# Shaping a minibinder for a blue copper domain protein

Our target is a blue (type 1) copper domain-containing protein from Bacteroidota, possibly just one domain of it. The site is a patch of strands and neighbouring loops, with a mix of acidic, polar and hydrophobic side chains.

Here is the target: MKKIILLTVLLFLSCSSDSSDDGYGQYDNGDSYNNSSDSGYPVSVSPNGMSDYMLSGKDRNGNISGNDPQIEFKVGDKISFTVSSSGHPFYLKTKASVGTADIIMGISNNGTSSGKISWTPTQAGTFYYQCSLHADMSGMIVITD

And here is our starting minibinder, 63 residues long: QNYAYIYAFLERLKRRGRMTRSEEQRIAYYLRKWGKKNPRIREIIEQLAERNPRARRLYDAAQ

Predicted complex (target, then binder):
């Protein structure tokens, strides 16, 4: 119990810094000019067979990785999913179920199996990414105010 | 796989003793998605079910 709490605190500290700007090559050394307002939450999506989506990228808790991870953002965050999952249409939905019911409306390319989905949530709540064909390929998205 | 946020969520529900409709949906999802893979998630939800009839119905339905 105590050891888990300490690990959580360390993750919090590493998440609070945006100095990772140094880890992403700088061309012009225009420190306040480039990348300042174009930053968002990039999330790459690929399949693990018919069993999982594999995600990598960043959310409010830091780096995301692995199979069907829960990902967390705030209202107003600009989230960009780069989907490379041929045969597995990637939907942003209000329920974690196959098919195309309960799709979050107003999102371009929602359900693509290859391409980019940009989402800026306007409401807090619990949402999901879900393959329309394979029930196990799903994960939870938590949006907080 | 980092489950810490799920444990924290479930323990808060146990302390509060009530849950919203959306929180019920999250529990149903956790049981379906993670309940067989992570016995600790299943066990915490079973503890919640001891005092919460809605959680009991969700837990029993996932068995």
């Amino acid at each position: 119990m105590k050891k888990i709490i300490l690990l959580t605190v360390l993750l919090f500290l590493s998440c609070s810094s945006d100095s990772s700007d140094d880890g992403y090559g700088q061309y012009d050394n225009g420190d306040s000019y480039n990348n300042s307002s174009d930053s968002g939450y990039p999330v790459s999506v690929s399949p693990n067979g018919m069993s999982d989506y594999m995600l990598s990228g960043k959310d409010r808790n830091g780096n995301i990785s692995g199979n069907d991870p829960q990902i967390e953002f705030k209202v107003g965050d600009k989230i960009s999913f780069t989907v490379s999952s041929s045969g597995h249409p990637f939907y942003l939905k209000t329920k974690a179920s196959v098919g195309t019911a309960d799709i979050i409306m107003g999102i371009s390319n929602n359900g693509t199996s290859s391409g980019k989905i940009s989402w800026t949530p306007t409401q807090a709540g619990t949402f999901y990414y879900q393959c329309s064909l394979h029930a196990d390929m799903s994960g939870m998205i938590v949006i907080t105010d | 796989q980092n489950y810490a946020y799920i444990y924290a969520f479930l323990e808060r529900l146990k302390r509060r003793g009530r849950m919203t409709r959306s929180e019920e949906q999250r529990i149903a999802y956790y049981l379906r998605k993670w309940g067989k893979k992570n016995p600790r998630i299943r066990e915490i939800i079973e503890q919640l079910a001891e005092r919460n009839p809605r959680a009991r119905r969700l837990y029993d339905a996932a068995q």

Every structure and every effect on binding here is a model's prediction, with nothing measured. We compare each variant with the parent sequence, the best design so far, and carry changes forward only when they improve on it.

## R26E

We begin in the binder's second helix, where Arg26 rests against target Thr126 and Met140. For this binder, R26E is predicted to hinder binding severely. The model finds no convincing placement, perhaps because glutamate shortens the side chain and brings negative charge to an already acidic site.

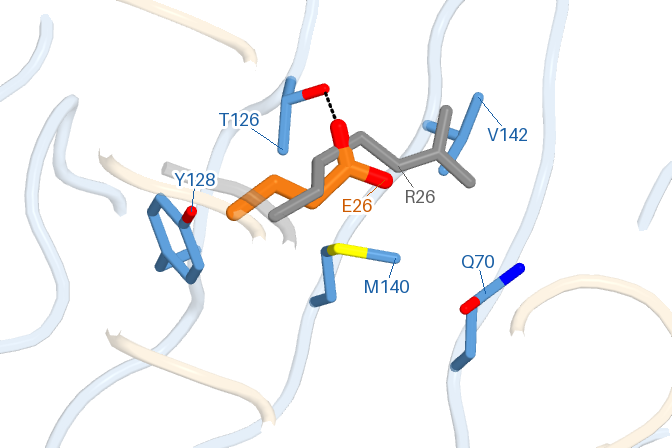
R26E near target Thr126 and Met140, with the old side chain gray, the new one orange and target residues blue. The close-ups each come from a single predicted structure, whose polar contacts are dashed; the text follows the consensus of the predictions, so the two can differ.

## Y29M

Binder Tyr29 lies against target Ala96, Tyr128, Gly139 and Met140, and hydrogen-bonds to the Ser138 backbone. We evaluate Y29M, and it hurts predicted binding badly. No reliable complex emerges. Methionine is hydrophobic, but a flexible chain may be a poor substitute for a flat ring.

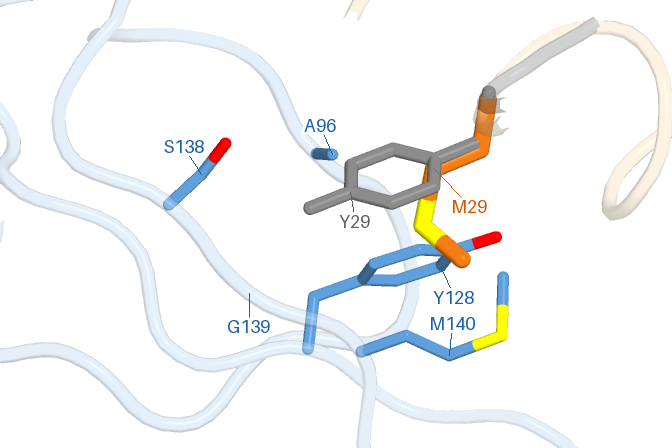
Y29M, laid onto the parent's pose, with target Ala96, Tyr128 and Met140.

## Q1F + Y5F + Q25W + R26Y

Binder Gln1 and Tyr5 hydrogen-bond to the target backbone at Asn67 and Gln70, respectively. Gln25 grazes target Tyr128, and Arg26 meets target Thr126 and Met140. Predicted affinity for this combination goes sharply down. The docking becomes uncertain, and we cannot single out a culprit.

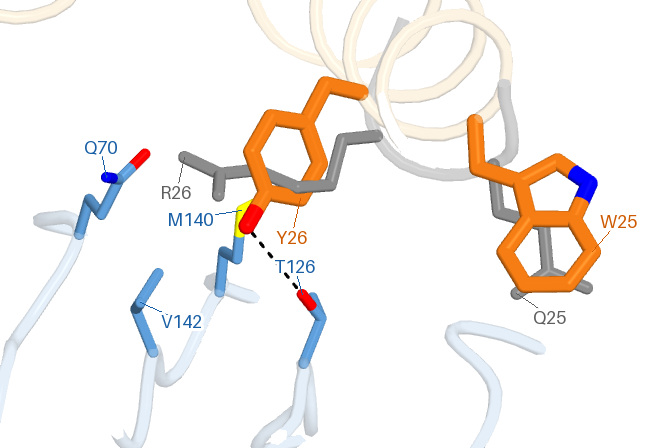
R26Y and Q25W near target Thr126, Met140 and Val142.

## K33L

Binder Lys33 forms salt bridges with target Asp52 and Asp68, and hydrogen-bonds to the Asp136 backbone. Checked in silico, K33L looks like a major downgrade. The binder has no clear placement, plausibly because leucine offers those acids neither charge nor hydrogen bonds.

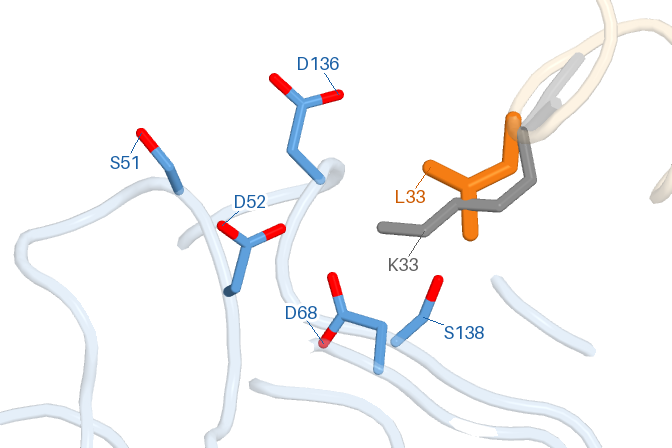
K33L, laid onto the parent's pose, with target Asp52, Asp68 and Asp136.

## K33R

What about arginine in place of that lysine between target Asp52 and Asp68? For this binder, K33R greatly hinders modelled binding, leaving no trustworthy pose. Positive charge alone is evidently insufficient; lysine's compact tip may fit where arginine's broad one cannot.

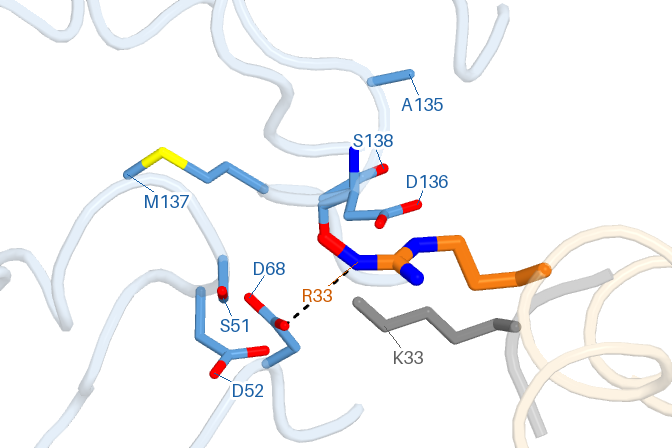
K33R among target Asp52, Asp68 and Asp136.

## Y5S + Y29S + R32V + K37R

Binder Tyr5 contacts target Gln70, and Tyr29 covers the patch around target Met140. Arg32 bonds to the target's Ala96 backbone, while Lys37 brushes target Asp52. On evaluation, the set hurts predicted binding heavily. No dependable complex forms. Losing two rings could matter, though the changes are not separated.

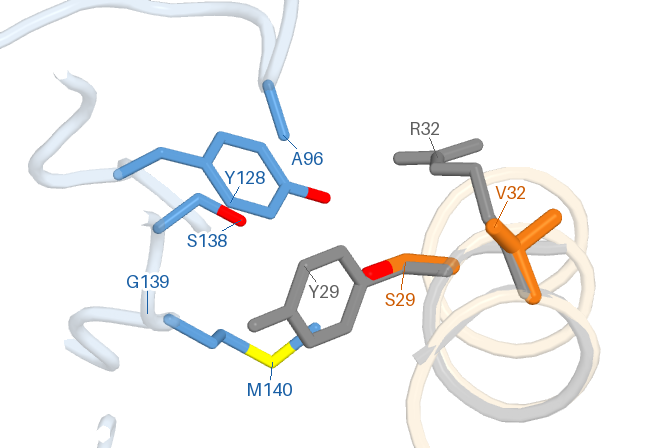
Y29S and R32V, laid onto the parent's pose, with target Ala96, Tyr128 and Met140.

## K33H

Back to binder Lys33 and its salt bridges to target Asp52 and Asp68. With K33H, computed affinity goes down. Histidine hydrogen-bonds to target Asp68 and the Asp136 and Ser138 backbones, while binder Lys37 picks up a salt bridge to target Asp52. These contacts apparently fall short of replacing a lysine that engages both acids.

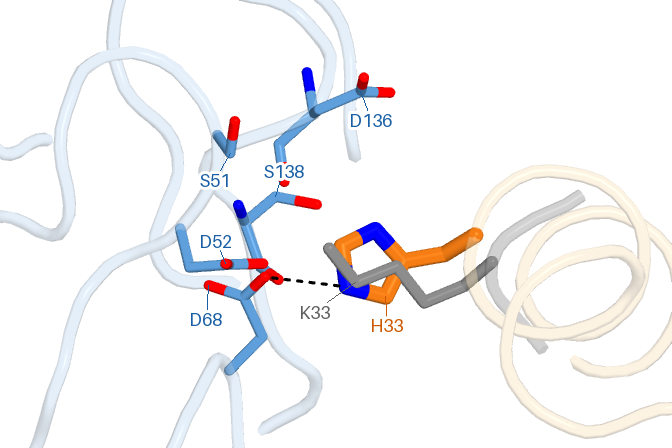
K33H with target Asp52, Asp68, Asp136 and Ser138.

## K33Q

Now glutamine replaces the same acid-bridging lysine. In silico, K33Q looks like a steep downgrade, and the model cannot settle the binder. An amide can donate hydrogen bonds, but probably cannot make up for the lost charge.

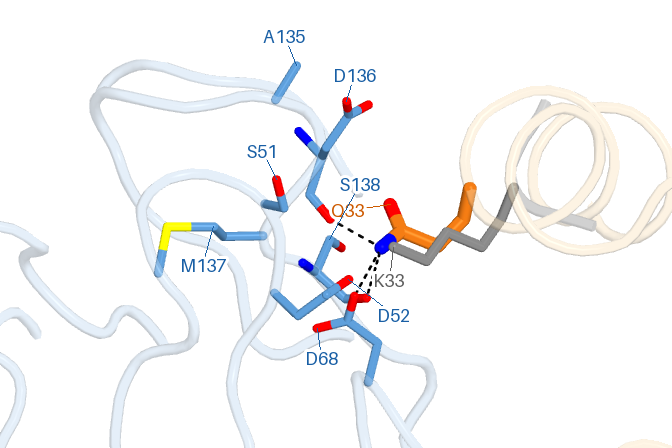
K33Q beside target Asp52, Asp68 and Asp136.

## Y5V + R26K + Y29F + K33E

These changes involve binder Tyr5 at target Gln70, Arg26 and Tyr29 around target Met140, and Lys33 at the target's aspartate pair. For this binder, the combination is expected to hinder binding greatly. Its pose is unresolved. Glutamate facing aspartates is a reasonable suspect, but we cannot judge any change individually.

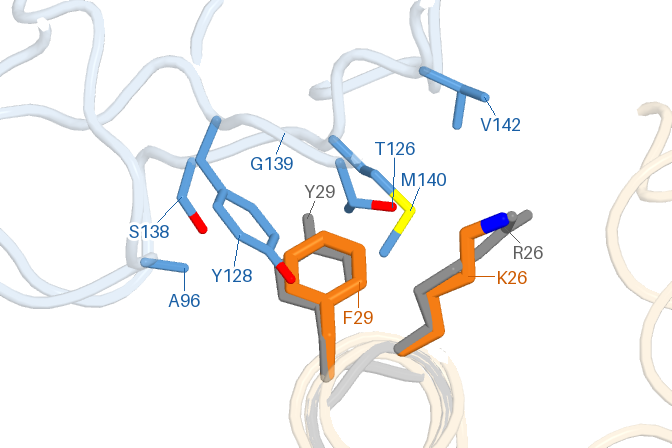
R26K and Y29F, laid onto the parent's pose, with target Thr126, Tyr128 and Met140.

## Y30E

Binder Tyr30 hydrogen-bonds to target Gln70 and leans on Met140. We evaluate Y30E, which hurts computed binding severely. No credible placement remains, perhaps because a charged carboxylate cannot cover methionine as a ring does.

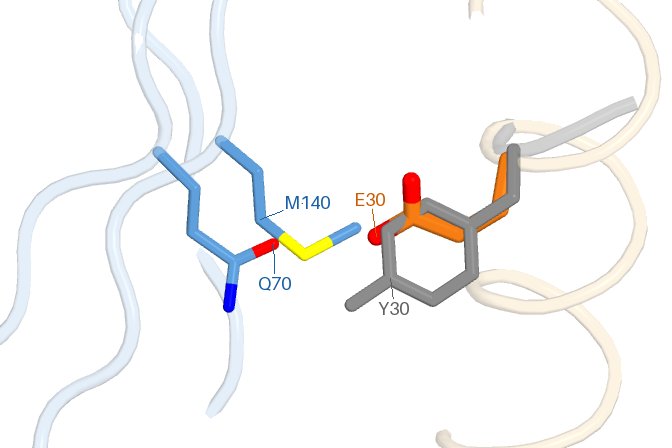
Y30E, laid onto the parent's pose, with target Gln70 and Met140.

## Y29R

We return to binder Tyr29, against target Ala96, Tyr128, Gly139 and Met140. With Y29R, predicted affinity falls a long way, and the docking is unreliable. As with methionine, the missing aromatic ring may be the trouble, now compounded by charge on a largely nonpolar patch.

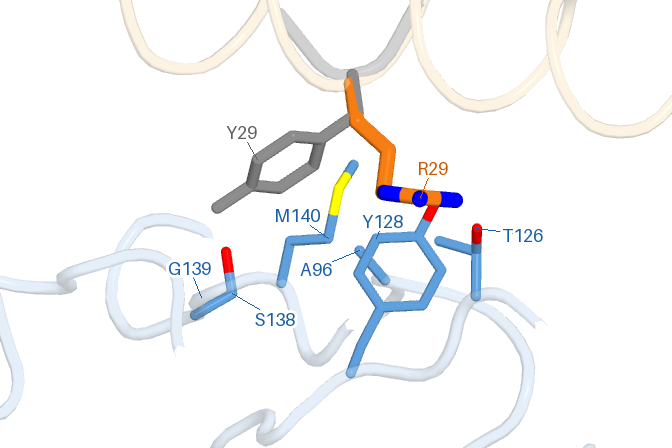
Y29R, laid onto the parent's pose, with target Ala96, Tyr128 and Met140.

## K33N

Next, asparagine takes over from binder Lys33, the partner of target Asp52 and Asp68. Checked computationally, K33N looks like a large downgrade. We get no firm pose; a short, neutral side chain probably cannot span the two acids.

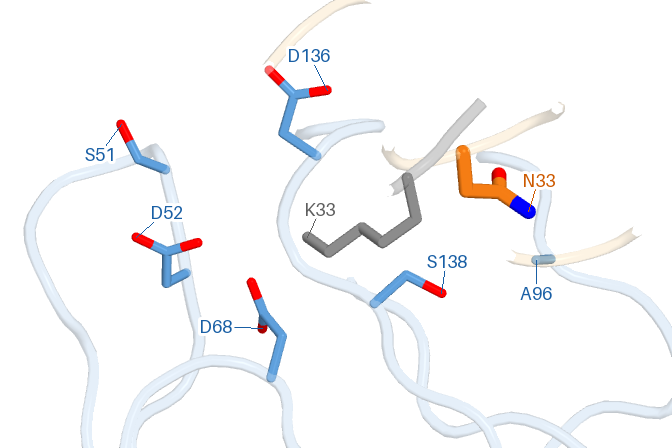
K33N near target Asp52, Asp68 and Asp136.

## I6L + Q25T + R26A + R32K

Binder Ile6 and Gln25 skim target Gln70 and Tyr128, respectively. Arg26 lies on target Thr126 and Met140, and Arg32 bonds to the target's Ala96 backbone. For this binder, the set strongly hinders predicted binding. The complex is uncertain. Lost packing at position 26 could contribute, though nothing isolates it.

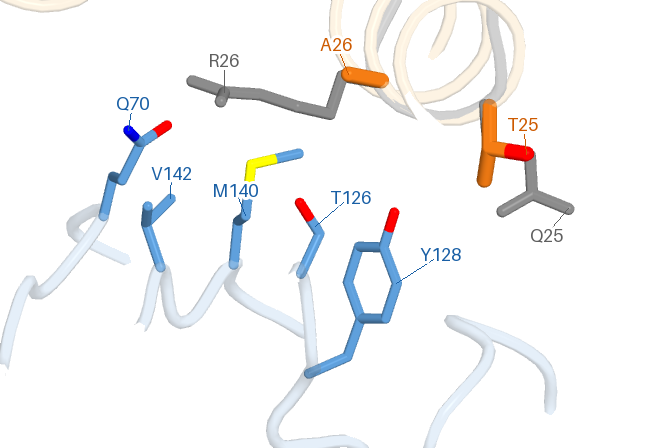
R26A and Q25T, laid onto the parent's pose, with target Thr126, Tyr128 and Met140.

## Y29F

Our parent sequence is still the starting design, whose Tyr29 hydrogen-bonds to the target's Ser138 backbone. We evaluate Y29F alone, and it helps predicted binding, so it joins the parent sequence.

Phenylalanine gives up the hydrogen bond but nestles against target Ala96, Tyr128, Ser138, Gly139 and Met140. Set beside methionine and arginine, this suggests that the ring is what matters. The hydroxyl may cost more to remove from water than its bond repays. Notice that this same change sat unrecognized within an unfavorable combination earlier.

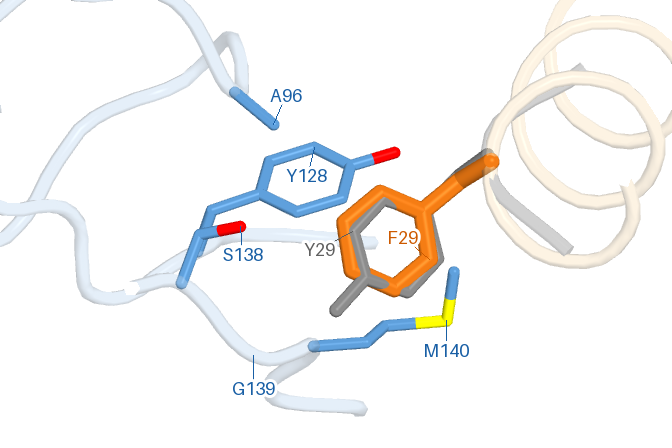
Y29F with target Ala96, Tyr128, Ser138, Gly139 and Met140.

## N2F

Over in the first helix, binder Asn2 has no consistent contact with the target. With N2F, predicted affinity goes sharply up, and we carry it forward alongside Y29F. The new ring settles against target Pro69 and Gln70. Aromatic rings often stack well on proline, so the gain probably comes from extending the interface onto this loop.

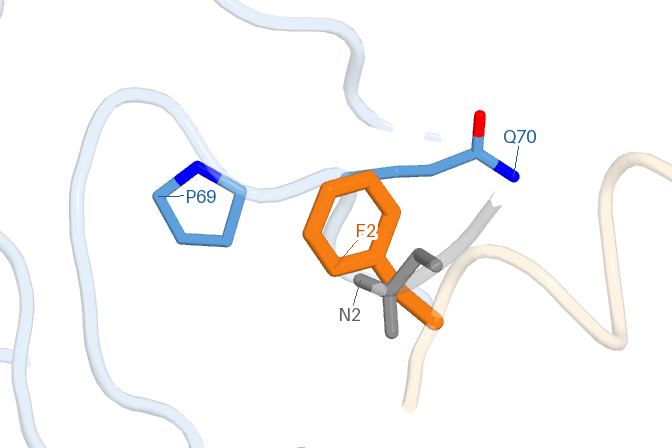
N2F beside target Pro69 and Gln70.

## Y5R + R26K + Y30I + R32V

In the current parent sequence, Tyr5 lies against target Asn61 and Glu72, and Arg32 only grazes target Ala96. Binder Arg26 and Tyr30 still meet target Met140. In silico, this set looks like a severe downgrade. The model loses any definite placement, possibly because two contacts with that methionine are disturbed together.

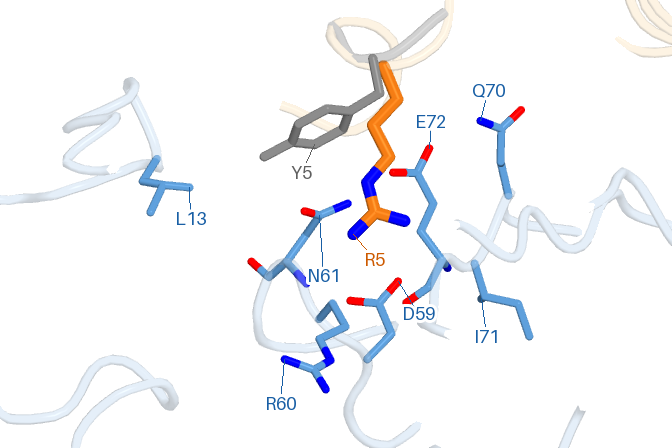
Y5R, laid onto the parent's pose, with target Asp59, Asn61 and Glu72.

## Q25E

Binder Gln25 makes only glancing contact with target Tyr128. For this binder, Q25E is predicted to be roughly binding-neutral, so the parent sequence stands. Glutamate just brushes target Lys95 and Tyr128, probably too loosely for its charge to count.

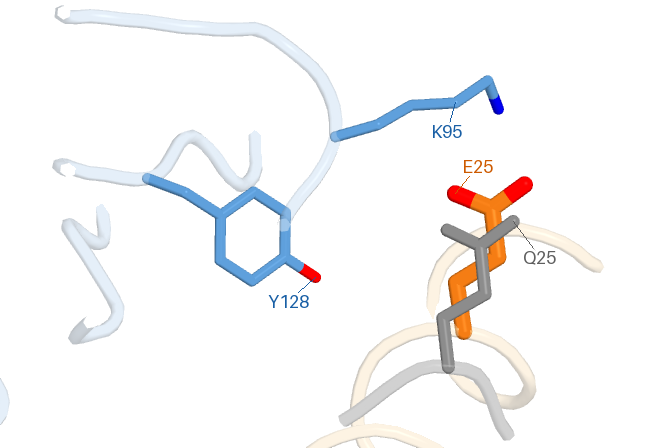
Q25E near target Lys95 and Tyr128.

## Y5R + M19L + Q25E + K37R

Binder Tyr5 rests on target Asn61 and Glu72, while Met19, in a binder loop, has no lasting target contact. Binder Gln25 and Lys37 lightly touch target Tyr128 and Asp52, respectively. We evaluate the set, and it helps modelled binding; all four changes enter the parent sequence.

Arg5 keeps the packing and adds a salt bridge to target Glu72, and Arg37 makes one to target Asp52. Binder Leu19 and Glu25 gain no contacts. The new charge pairs are the likeliest explanation, although neither is tested alone.

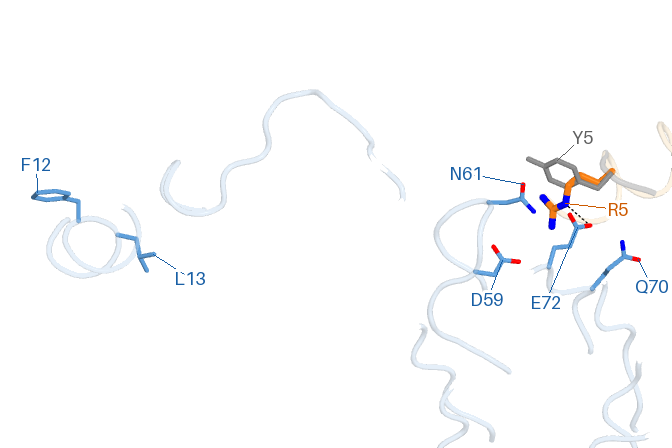
Y5R with target Asp59, Asn61, Gln70 and Glu72.

## E11N

Binder Glu11, in the first helix, has no regular partner on the target. Checked in silico, E11N looks like a wash, and we keep the parent sequence. Asparagine finds no partner either, which probably explains the indifference.

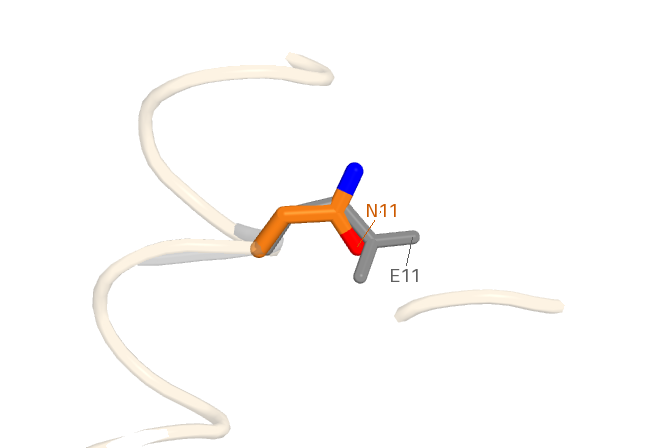
E11N, with no target residue close enough to draw.

## What this target wants

The best design overall carries N2F + Y5R + M19L + Q25E + Y29F + K37R. Its predicted binding is far better than the starting design's, and its interface is modelled with confidence.

Here is its sequence: QFYARIYAFLERLKRRGRLTRSEEERIAFYLRKWGKRNPRIREIIEQLAERNPRARRLYDAAQ

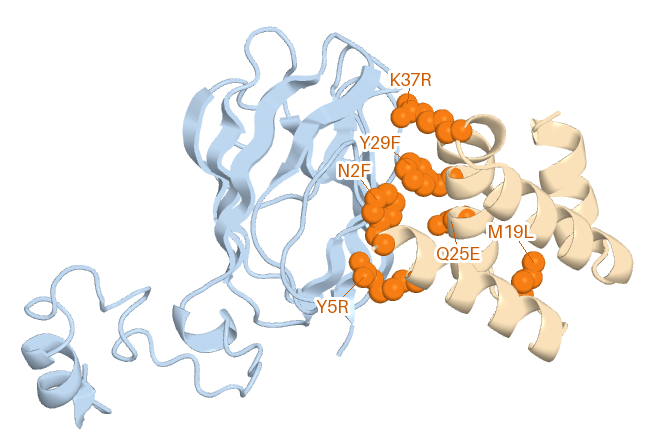
The final complex, with the target pale blue, the binder pale orange and side chains that differ from the start as orange spheres.

So what do the predictions favor? First, aromatic rings: binder Phe29 on the patch around target Tyr128 and Met140, and binder Phe2 on target Pro69 and Gln70. They also favor keeping binder Tyr30 and Arg26 against target Met140. Binder Arg32 and Trp34 add contacts with target Ala96 and Asp68, though neither is changed on its own.

Second, they favor well-placed positive charge. Binder position 33 prefers lysine, bridging target Asp52 and Asp68, over every replacement tried, even arginine. Arginines at binder positions 5 and 37 appear to suit target Glu72 and Asp52, with the caveat that they arrive together.

Finally, the predictions argue against glutamate at binder positions 26 and 30, giving up the ring at 29, and replacing Lys33. The changes tried at peripheral positions 11 and 25 make little predicted difference.